A binder for this site has to cover a broad spread of aromatic and aliphatic side chains, carried on helices, strands and loops, while accommodating the charged groups among them. Burying such a surface is favorable only when the shapes match and no charge is stranded away from water. The target is an SseB protein N-terminal domain-containing protein from Saccharopolyspora, possibly just one domain of it, and the binder is a nanobody. All structures and outcomes here are computed, and none has been checked by experiment.

Target sequence: MSVGEPDLTALARAVSAGERPIKAFYAAFAKAVVYARRPERPGVFVTDTEGQGRWTVAFTSLDRLAAYAGECDYISMPGSIFLELVPPGVGVMVDPDDDHRLPLVARVDDFFALEREWKRTAPARQAAARKAVR

Starting nanobody: QVQLVESGGGLVQAGGSLRLSCAASGRTFFLFVMGWFRQAPGKERDIVAAIILIGDSTYYADSVKGRFTISRDNAKNTVYLQMNSLKPEDTAVYYCNALHFDTDDFRFSFSWGQGTQVTVSS

Modelled complex:
């Protein structure tokens, strides 16, 4: 039943199709239980990919986690709590092996922090930006 | 890749109004923040306003609070900057920007428009 049922996968597809705003997914994600691999130390796994940024992954079901990472120890928590564990500048990919996959920014607390990230990833036009801000 | 196209700049008398538009286009991207910066002659580029799309929050520089309003038309991936009670010190090139994710490139990016000139005459 589509009416009245928050289905994260259906909502993710609708957001990707431009039919729903991304804030609707954030609201539903915050309340949902999400799964991730259990790290040795408290926190989340972060993968640093050259040219594609730093990432962590979250899953809407244990089956999706298992398909991605194999049988593994896991952590689970409300999505809102998961986002608080994500370090600054690290993106979240939800259900990375599914066609409904969605990238999230965990925190947008300081717009200047976003500009600093832009400076690090901008190609050859750094000279003008570097004098302007920090 | 995301392309940002600004419009609405021009010459206006002090006390007047202008509305800037910035349309984001592209096929495989998600938008998280859109905003406006400006660079006045001889000055550093400064933030003017931003809208955080993962919620409904907005940000305004102190110098424009109460005079400028940022808004969004989600159906068009377009943000607007309504600029009222314009002053000569608002004269600058205004740049639209966005924090987005490109699914084809699999990365977060912070993109800029080409800028639109706003000139406020006494």
């Amino acid at each position: 039943m589509s009416v009245g049922e928050p289905d994260l996968t259906a909502l993710a597809r609708a957001v990707s199709a431009g039919e729903r705003p991304i804030k609707a997914f954030y609201a539903a994600f915050a309340k949902a239980v999400v799964y991730a691999r259990r790290p040795e130390r408290p926190g989340v796994f972060v993968t640093d990919t050259e040219g594609q940024g730093r990432w962590t992954v979250a899953f809407t079901s244990l089956d999706r986690l298992a398909a991605y990472a194999g049988e593994c120890d896991y952590i689970s928590m409300p999505g809102s709590i998961f986002l608080e564990l994500v370090p600054p500048g690290v993106g979240v990919m939800v259900d990375p092996d599914d066609d409904h996959r969605l990238p999230l920014v965990a925190r947008v607390d300081d717009f200047f922090a976003l500009e600093r990230e832009w400076k690090r990833t901008a190609p050859a036009r750094q000279a003008a930006a570097r004098k302007a801000v920090r | 890749q995301v392309q940002l196209v600004e419009s609405g700049g021009g010459l206006v008398q002090a006390g007047g109004s202008l509305r800037l538009s910035c349309a984001a286009s592209g096929r495989t991207f998600f938008l998280f923040v859109m905003g406006w910066f400006r660079q006045a002659p001889g000055k550093e580029r400064d933030i003017v306003a931003a809208i955080i799309l993962i919620g409904d929050s907005t940000y305004y520089a102190d110098s424009v609070k109460g005079r400028f309003t940022i808004s969004r038309d989600n159906a068009k991936n377009t943000v607007y900057l309504q600029m009222n009670s314009l002053k000569p010190e608002d004269t600058a090139v205004y740049y639209c920007n966005a924090l987005h994710f490109d699914t084809d490139d699999f990365r977060f990016s912070f993109s800029w428009g080409q800028g639109t000139q706003v000139t406020v005459s006494s």

Both chains are numbered sequentially, without an antibody numbering scheme. In the starting model, CDR1 lies near the target's Val15, Ile22 and Pro103, and CDR2 near its Lys23, Tyr26 and Val108. CDR3 stretches from the target's Trp55 to the helical face bearing Phe111 and Trp118, which the framework also touches. This design is the current lead as the rounds begin.

The first round makes two CDR3 edits, F106I/F110W. The binder's Phe106 rests on the target's Gln52, Trp55 and Met93, and its Phe110 on the target's Phe111, Leu114 and Trp118. The variant underperforms in silico. It has no reliable docked model, so any explanation is inference: isoleucine gives up a flat ring, while tryptophan may be too broad for the space along the helix.

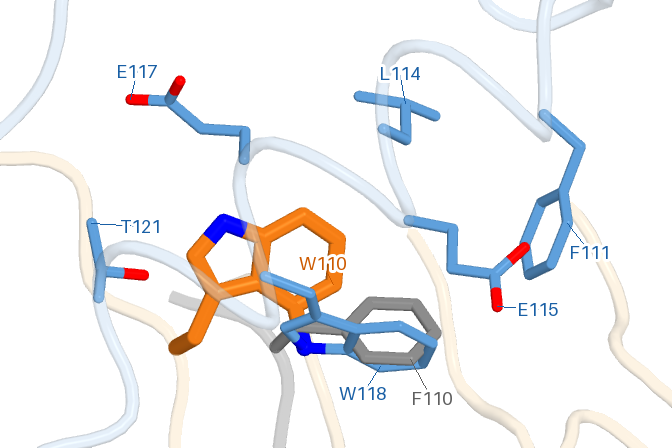
F110W near the target's Phe111, Leu114 and Trp118, with the old side chain gray, the new one orange and target residues blue. Only one of the repeated predictions is pictured each time, with dashes for its possible hydrogen bonds; a bond that most other predictions lack is treated as absent in the text.

Next comes F101L/F110I, again in CDR3. The binder's Phe101 lies against the target's Trp55 and Pro103, and Phe110 occupies the helical patch just described. Computed binding goes down sharply, and the placement becomes uncertain. Both replacements remain hydrophobic, which suggests that at least one of these positions also needs a ring's shape or reach.

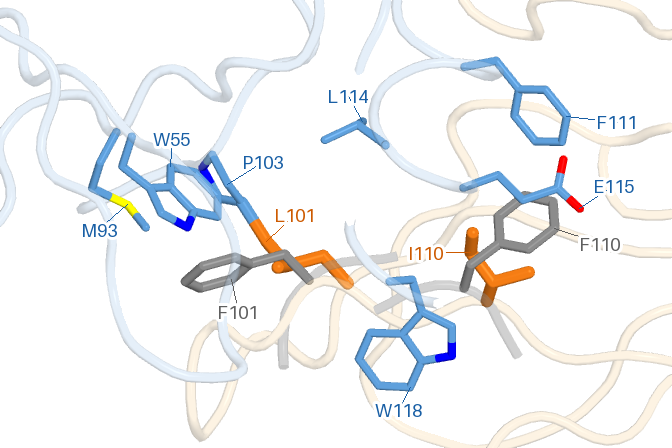
F101L and F110I with the target's Trp55, Pro103, Phe111 and Trp118.

In L31F/A50E, the binder's Leu31 in CDR1 only grazes the target's Ile22, while its Ala50 in CDR2 meets the target's Phe111. This pair ranks far lower and yields no trustworthy pose. A carboxylate pressed against a phenyl ring would lose water without gaining a partner, although the added bulk at 31 could also be responsible.

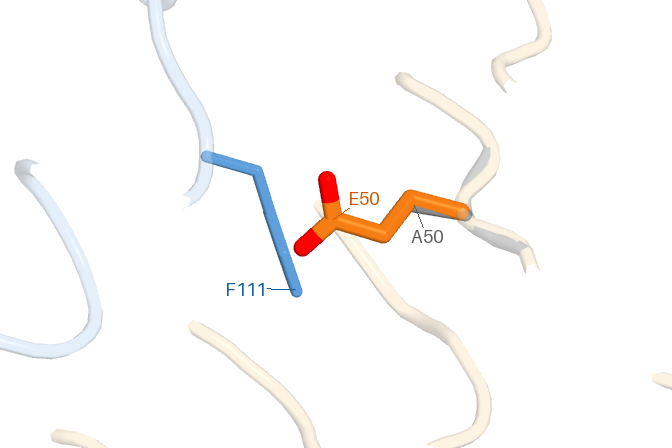
A50E beside the target's Phe111, with the variant overlaid on the earlier design's pose.

Round four tries F30I/I54L. The binder's Phe30 in CDR1 covers the target's Val15, Ser16, Leu102 and Pro103, and its Ile54 in CDR2 touches the target's Tyr26 and Val108. The edits are predicted to impair binding severely, with no convincing complex to inspect. One shrinks a side chain and the other moves a branch point away from the backbone, and this round alone cannot separate them.

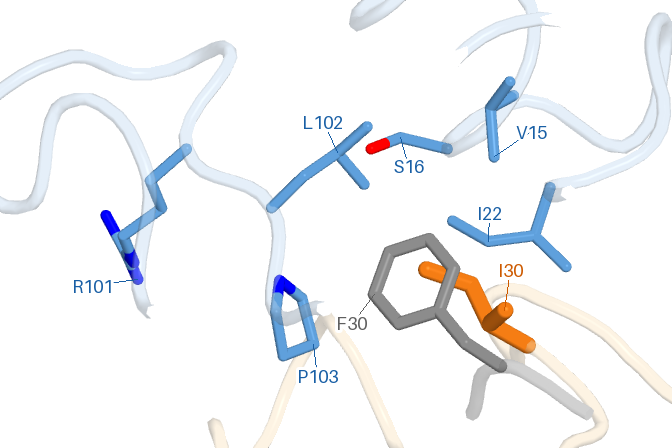
F30I among the target's Val15, Ser16, Ile22, Leu102 and Pro103.

F32K/L53I alters the binder's Phe32, a CDR1 residue nestled against the target's Ile22, Leu104 and Val105, and its Leu53, which just brushes the target's Lys23 from CDR2. The result ranks far below the current lead, and its docking is unresolved. Lysine's charge plausibly suits those aliphatic neighbors poorly, though the edit at 53 may contribute.

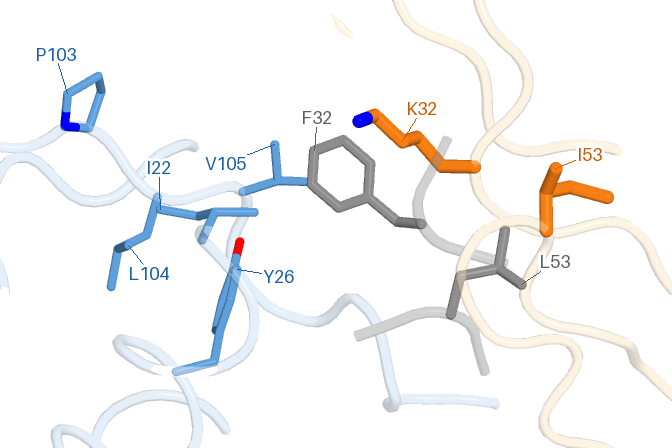
F32K and L53I near the target's Ile22, Tyr26, Leu104 and Val105.

With F32P/I54S, the same Phe32 is replaced together with the binder's Ile54, the partner of the target's Tyr26 and Val108. Computed binding falls steeply, and no dependable pose emerges. Proline could distort CDR1, and serine offers little nonpolar surface, so two neighboring contacts may be weakened at once.

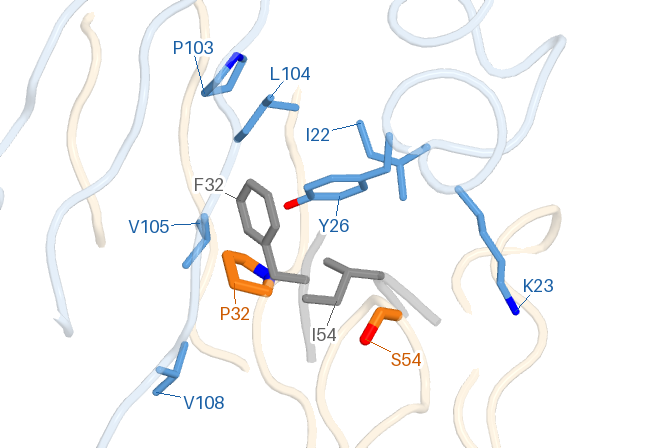
F32P and I54S with the target's Ile22, Tyr26, Val105 and Val108.

Round seven is F101W/F106L. Both original CDR3 rings touch the target's Trp55, with the binder's Phe101 also reaching the target's Pro103 and its Phe106 the target's Gln52 and Met93. The combination is predicted to be damaging, and its orientation is uncertain. As in the first round, an aliphatic residue at 106 accompanies a loss, hinting that the ring there is useful.

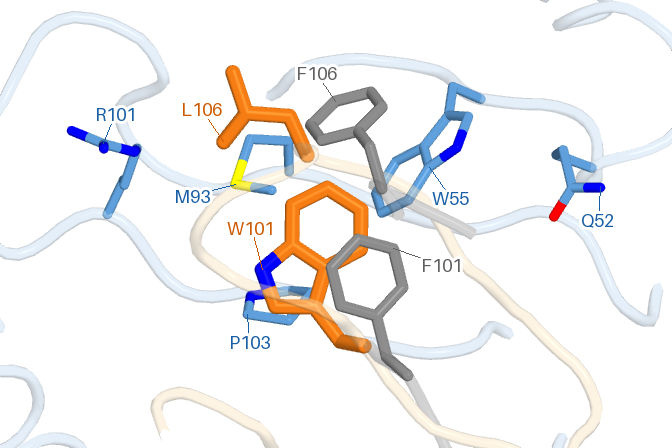
F101W and F106L near the target's Gln52, Trp55, Met93 and Pro103.

F30I/I54V revisits the binder's Phe30, over the target's Val15, Ser16, Leu102 and Pro103, and its Ile54, against the target's Tyr26 and Val108. This variant outperforms the start in silico and becomes the current lead. The binder's Ile30 now contacts the target's Ile22 and Pro103, while Val54 keeps both of its predecessor's partners. In the framework, Ile47 gains the target's Glu115, and Asn97 gains the target's Trp118.

Round four differs only in having leucine at 54, so valine is strongly preferred to leucine in this background. A compact side chain branched near the backbone, like valine or the original isoleucine, probably fits better. Which edit supplies the gain over the start remains unknown.

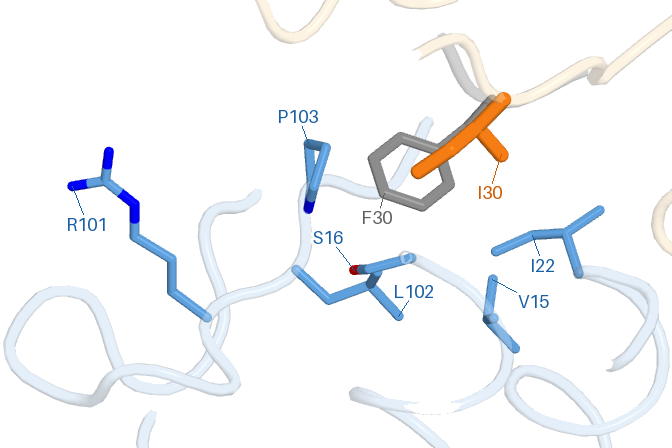
F30I with the target's Val15, Ile22, Leu102 and Pro103.

On that lead, D56S/S111R changes the binder's Asp56, which forms a salt bridge from CDR2 to the target's Lys23, and its Ser111, a CDR3 residue without a persistent contact. The pair underperforms badly in silico, leaving no credible pose. Serine cannot supply the negative charge that complements the lysine, but the new arginine may carry its own cost.

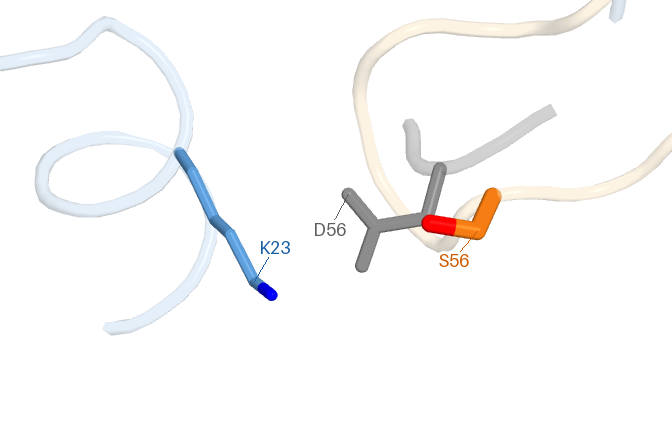
D56S beside the target's Lys23.

D56S/R107S/F110S combines the same edit at the salt bridge with two in CDR3. In the current lead, the binder's Arg107 has no regular partner and its Phe110 leans on the target's Trp118. The triple edit is predicted to be very damaging, and the nanobody's position is poorly defined. Losing an ion pair and an aromatic contact together is a reasonable explanation.

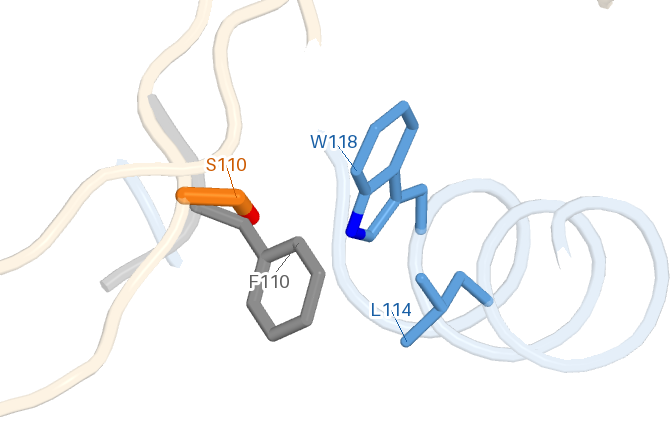
F110S near the target's Leu114 and Trp118, with the variant overlaid on the earlier design's pose.

Round eleven introduces I52M/F106E. The binder's Ile52 in CDR2 sits on the target's Val108, and its Phe106 on the target's Gln52 and Met93. The variant ranks lower. In a shifted pose, Met52 reaches the target's Tyr26, Ala106 and Arg107, and Glu106 forms a salt bridge with the target's Arg101. Some contacts appear elsewhere, but the binder's Val33 and Phe37 both leave the target's Trp118. The new ion pair apparently does not offset the other changes, perhaps because exposed salt bridges compete with water.

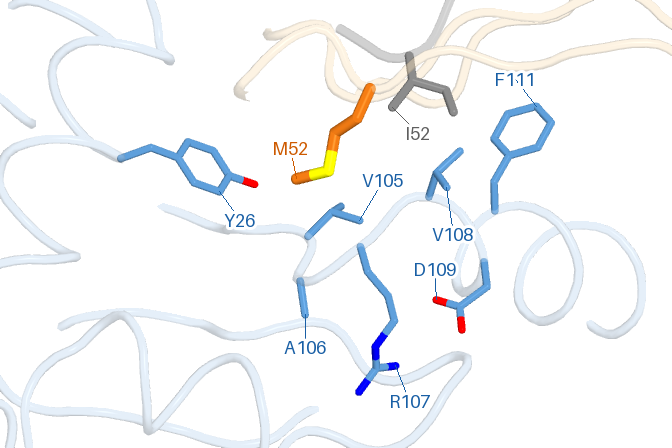
I52M among the target's Tyr26, Ala106, Arg107 and Val108.

F32H/F101W/S111H spans CDR1 and CDR3. The binder's Phe32 touches the target's Ile22, Tyr26, Leu104 and Val105, its Phe101 touches the target's Trp55 and Pro103, and its Ser111 makes no lasting contact. Computed binding goes up substantially, and all three edits pass into the current lead. The pose moves, placing His32 on the target's Pro103 and Trp101 on the target's Met93 and Pro103, while His111 remains without a stable partner. The binder's Ile47, Ile52 and Val54 pick up the target's Phe112, Ala106 and Ile22, respectively.

Rings often stack well on proline, which may favor this arrangement, but no single edit can be credited. F101W also appeared in round seven, so its effect depends on context or was masked there by F106L. The binder's Val33 and Phe37 again lose the target's Trp118, so that loss alone is unlikely to explain round eleven.

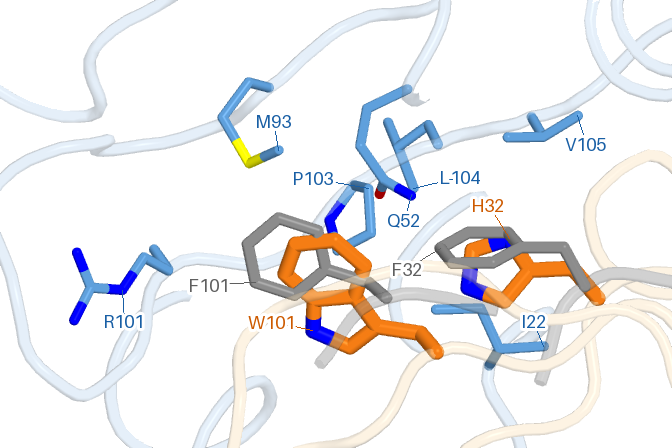
F32H and F101W with the target's Ile22, Met93, Pro103 and Val105.

A50F/G55N enlarges two small CDR2 residues. The binder's Ala50 now only skims the target's Phe111, and its Gly55 is in marginal contact with the target's Tyr26 and Ala106. The pair is predicted to improve binding and joins the current lead. Phe50 fits against the target's Val108, Phe111 and Phe112, while Asn55 lies on the target's Tyr26 and hydrogen-bonds to the backbone of its Ala106. The binder's Trp112 also gains the target's Trp118, although Ile52 and Val54 give up some packing. Both edits seem to fill unused space, and the chemistry at 50 agrees with the suspicion that glutamate was a poor match there.

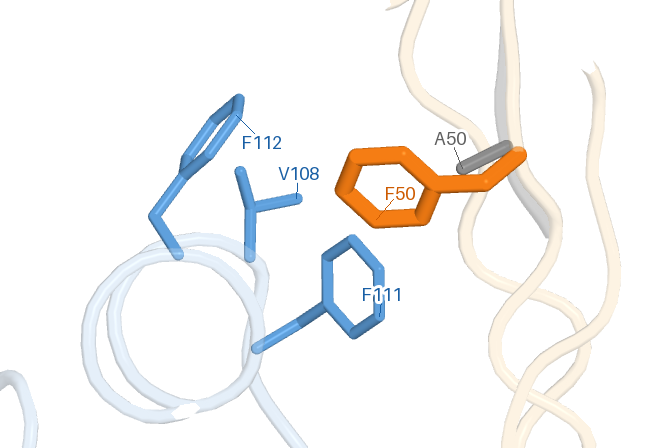
A50F against the target's Val108, Phe111 and Phe112.

Round fourteen applies I52V/Y59G/F110P. In CDR2, the binder's Ile52 contacts the target's Ala106, Arg107 and Val108, and its Tyr59 contacts the target's Val108 and Phe112. Its Phe110 spans the target's Phe111, Leu114, Glu115 and Trp118. The design ranks much lower, without a well-defined complex. Every edit removes packing surface, and glycine and proline may also disturb the backbone.

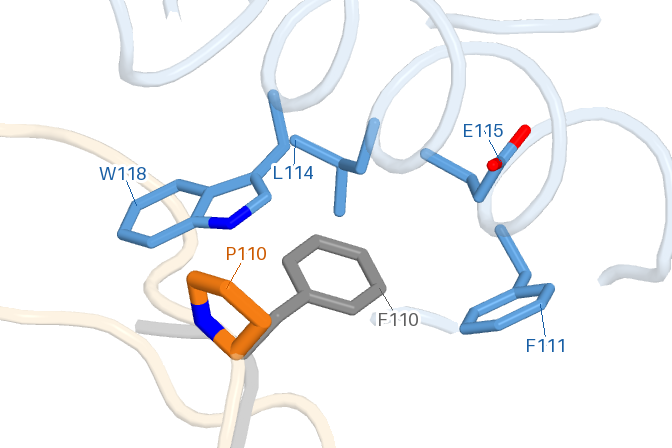
F110P near the target's Phe111, Leu114, Glu115 and Trp118, with the variant overlaid on the earlier design's pose.

H32F/I52N replaces the binder's His32, which touches the target's Ile22 and Pro103, and its Ile52, on the target's loop from Ala106 to Val108. Predicted binding drops by a wide margin. The pose shifts, with Phe32 keeping both contacts and adding the target's Val105, while Asn52 leaves the loop for the target's Phe111. The binder's Ile47, Phe50 and Val54 lose the target's Phe112, Val108 and Ala106, respectively. A polar amide may unsettle this hydrophobic cluster, though reverting position 32 could also undo an earlier gain.

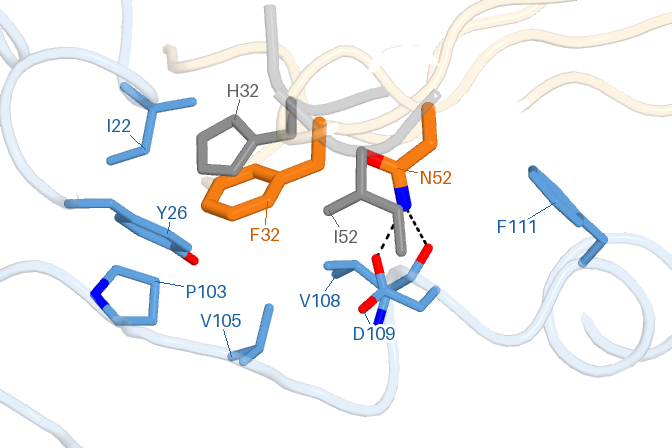
H32F and I52N with the target's Ile22, Pro103, Val108 and Phe111.

The best design overall is the lead from round thirteen, carrying F30I/F32H/A50F/I54V/G55N/F101W/S111H. It ranks far higher than the start, and its interface is predicted with confidence.

Final nanobody: QVQLVESGGGLVQAGGSLRLSCAASGRTFILHVMGWFRQAPGKERDIVAFIILVNDSTYYADSVKGRFTISRDNAKNTVYLQMNSLKPEDTAVYYCNALHWDTDDFRFSFHWGQGTQVTVSS

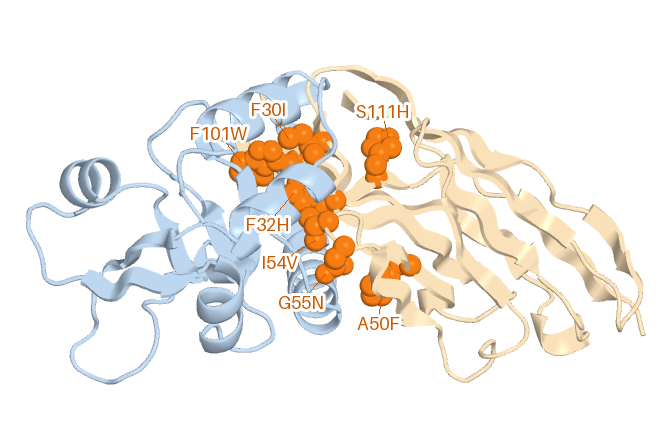
The whole final complex, with the target pale blue, the binder pale orange and side chains that differ from the start shown as orange spheres.

The predictions favor a binder that covers the target's Val108, Phe111 and Phe112 with hydrophobic side chains, here Phe50, Ile52 and Tyr59. Near the target's Ile22 and Tyr26, they favor a compact branched residue at binder position 54 and a hydrogen-bonding asparagine at 55, with Asp56 alongside to pair with the target's Lys23. Around the target's Pro103, the preferred combination is the rings of the binder's His32, Trp101 and Phe108, with Ile30 nearby on the target's Val15 and Ile22. The binder's Phe110 and Trp112 supply aromatic cover for the target's Trp118, and its framework Glu44 pairs with the target's Lys119.

The predictions discourage leucine at binder position 54, charge at 32 or 50, proline at 32, and loss of the acid at 56. Every variant that replaces the binder's Ile52, Phe106 or Phe110 also ranks lower. Apart from the comparison of valine with leucine at 54, these preferences come from edits made in combination, so they are firmer for groups of residues than for any single side chain.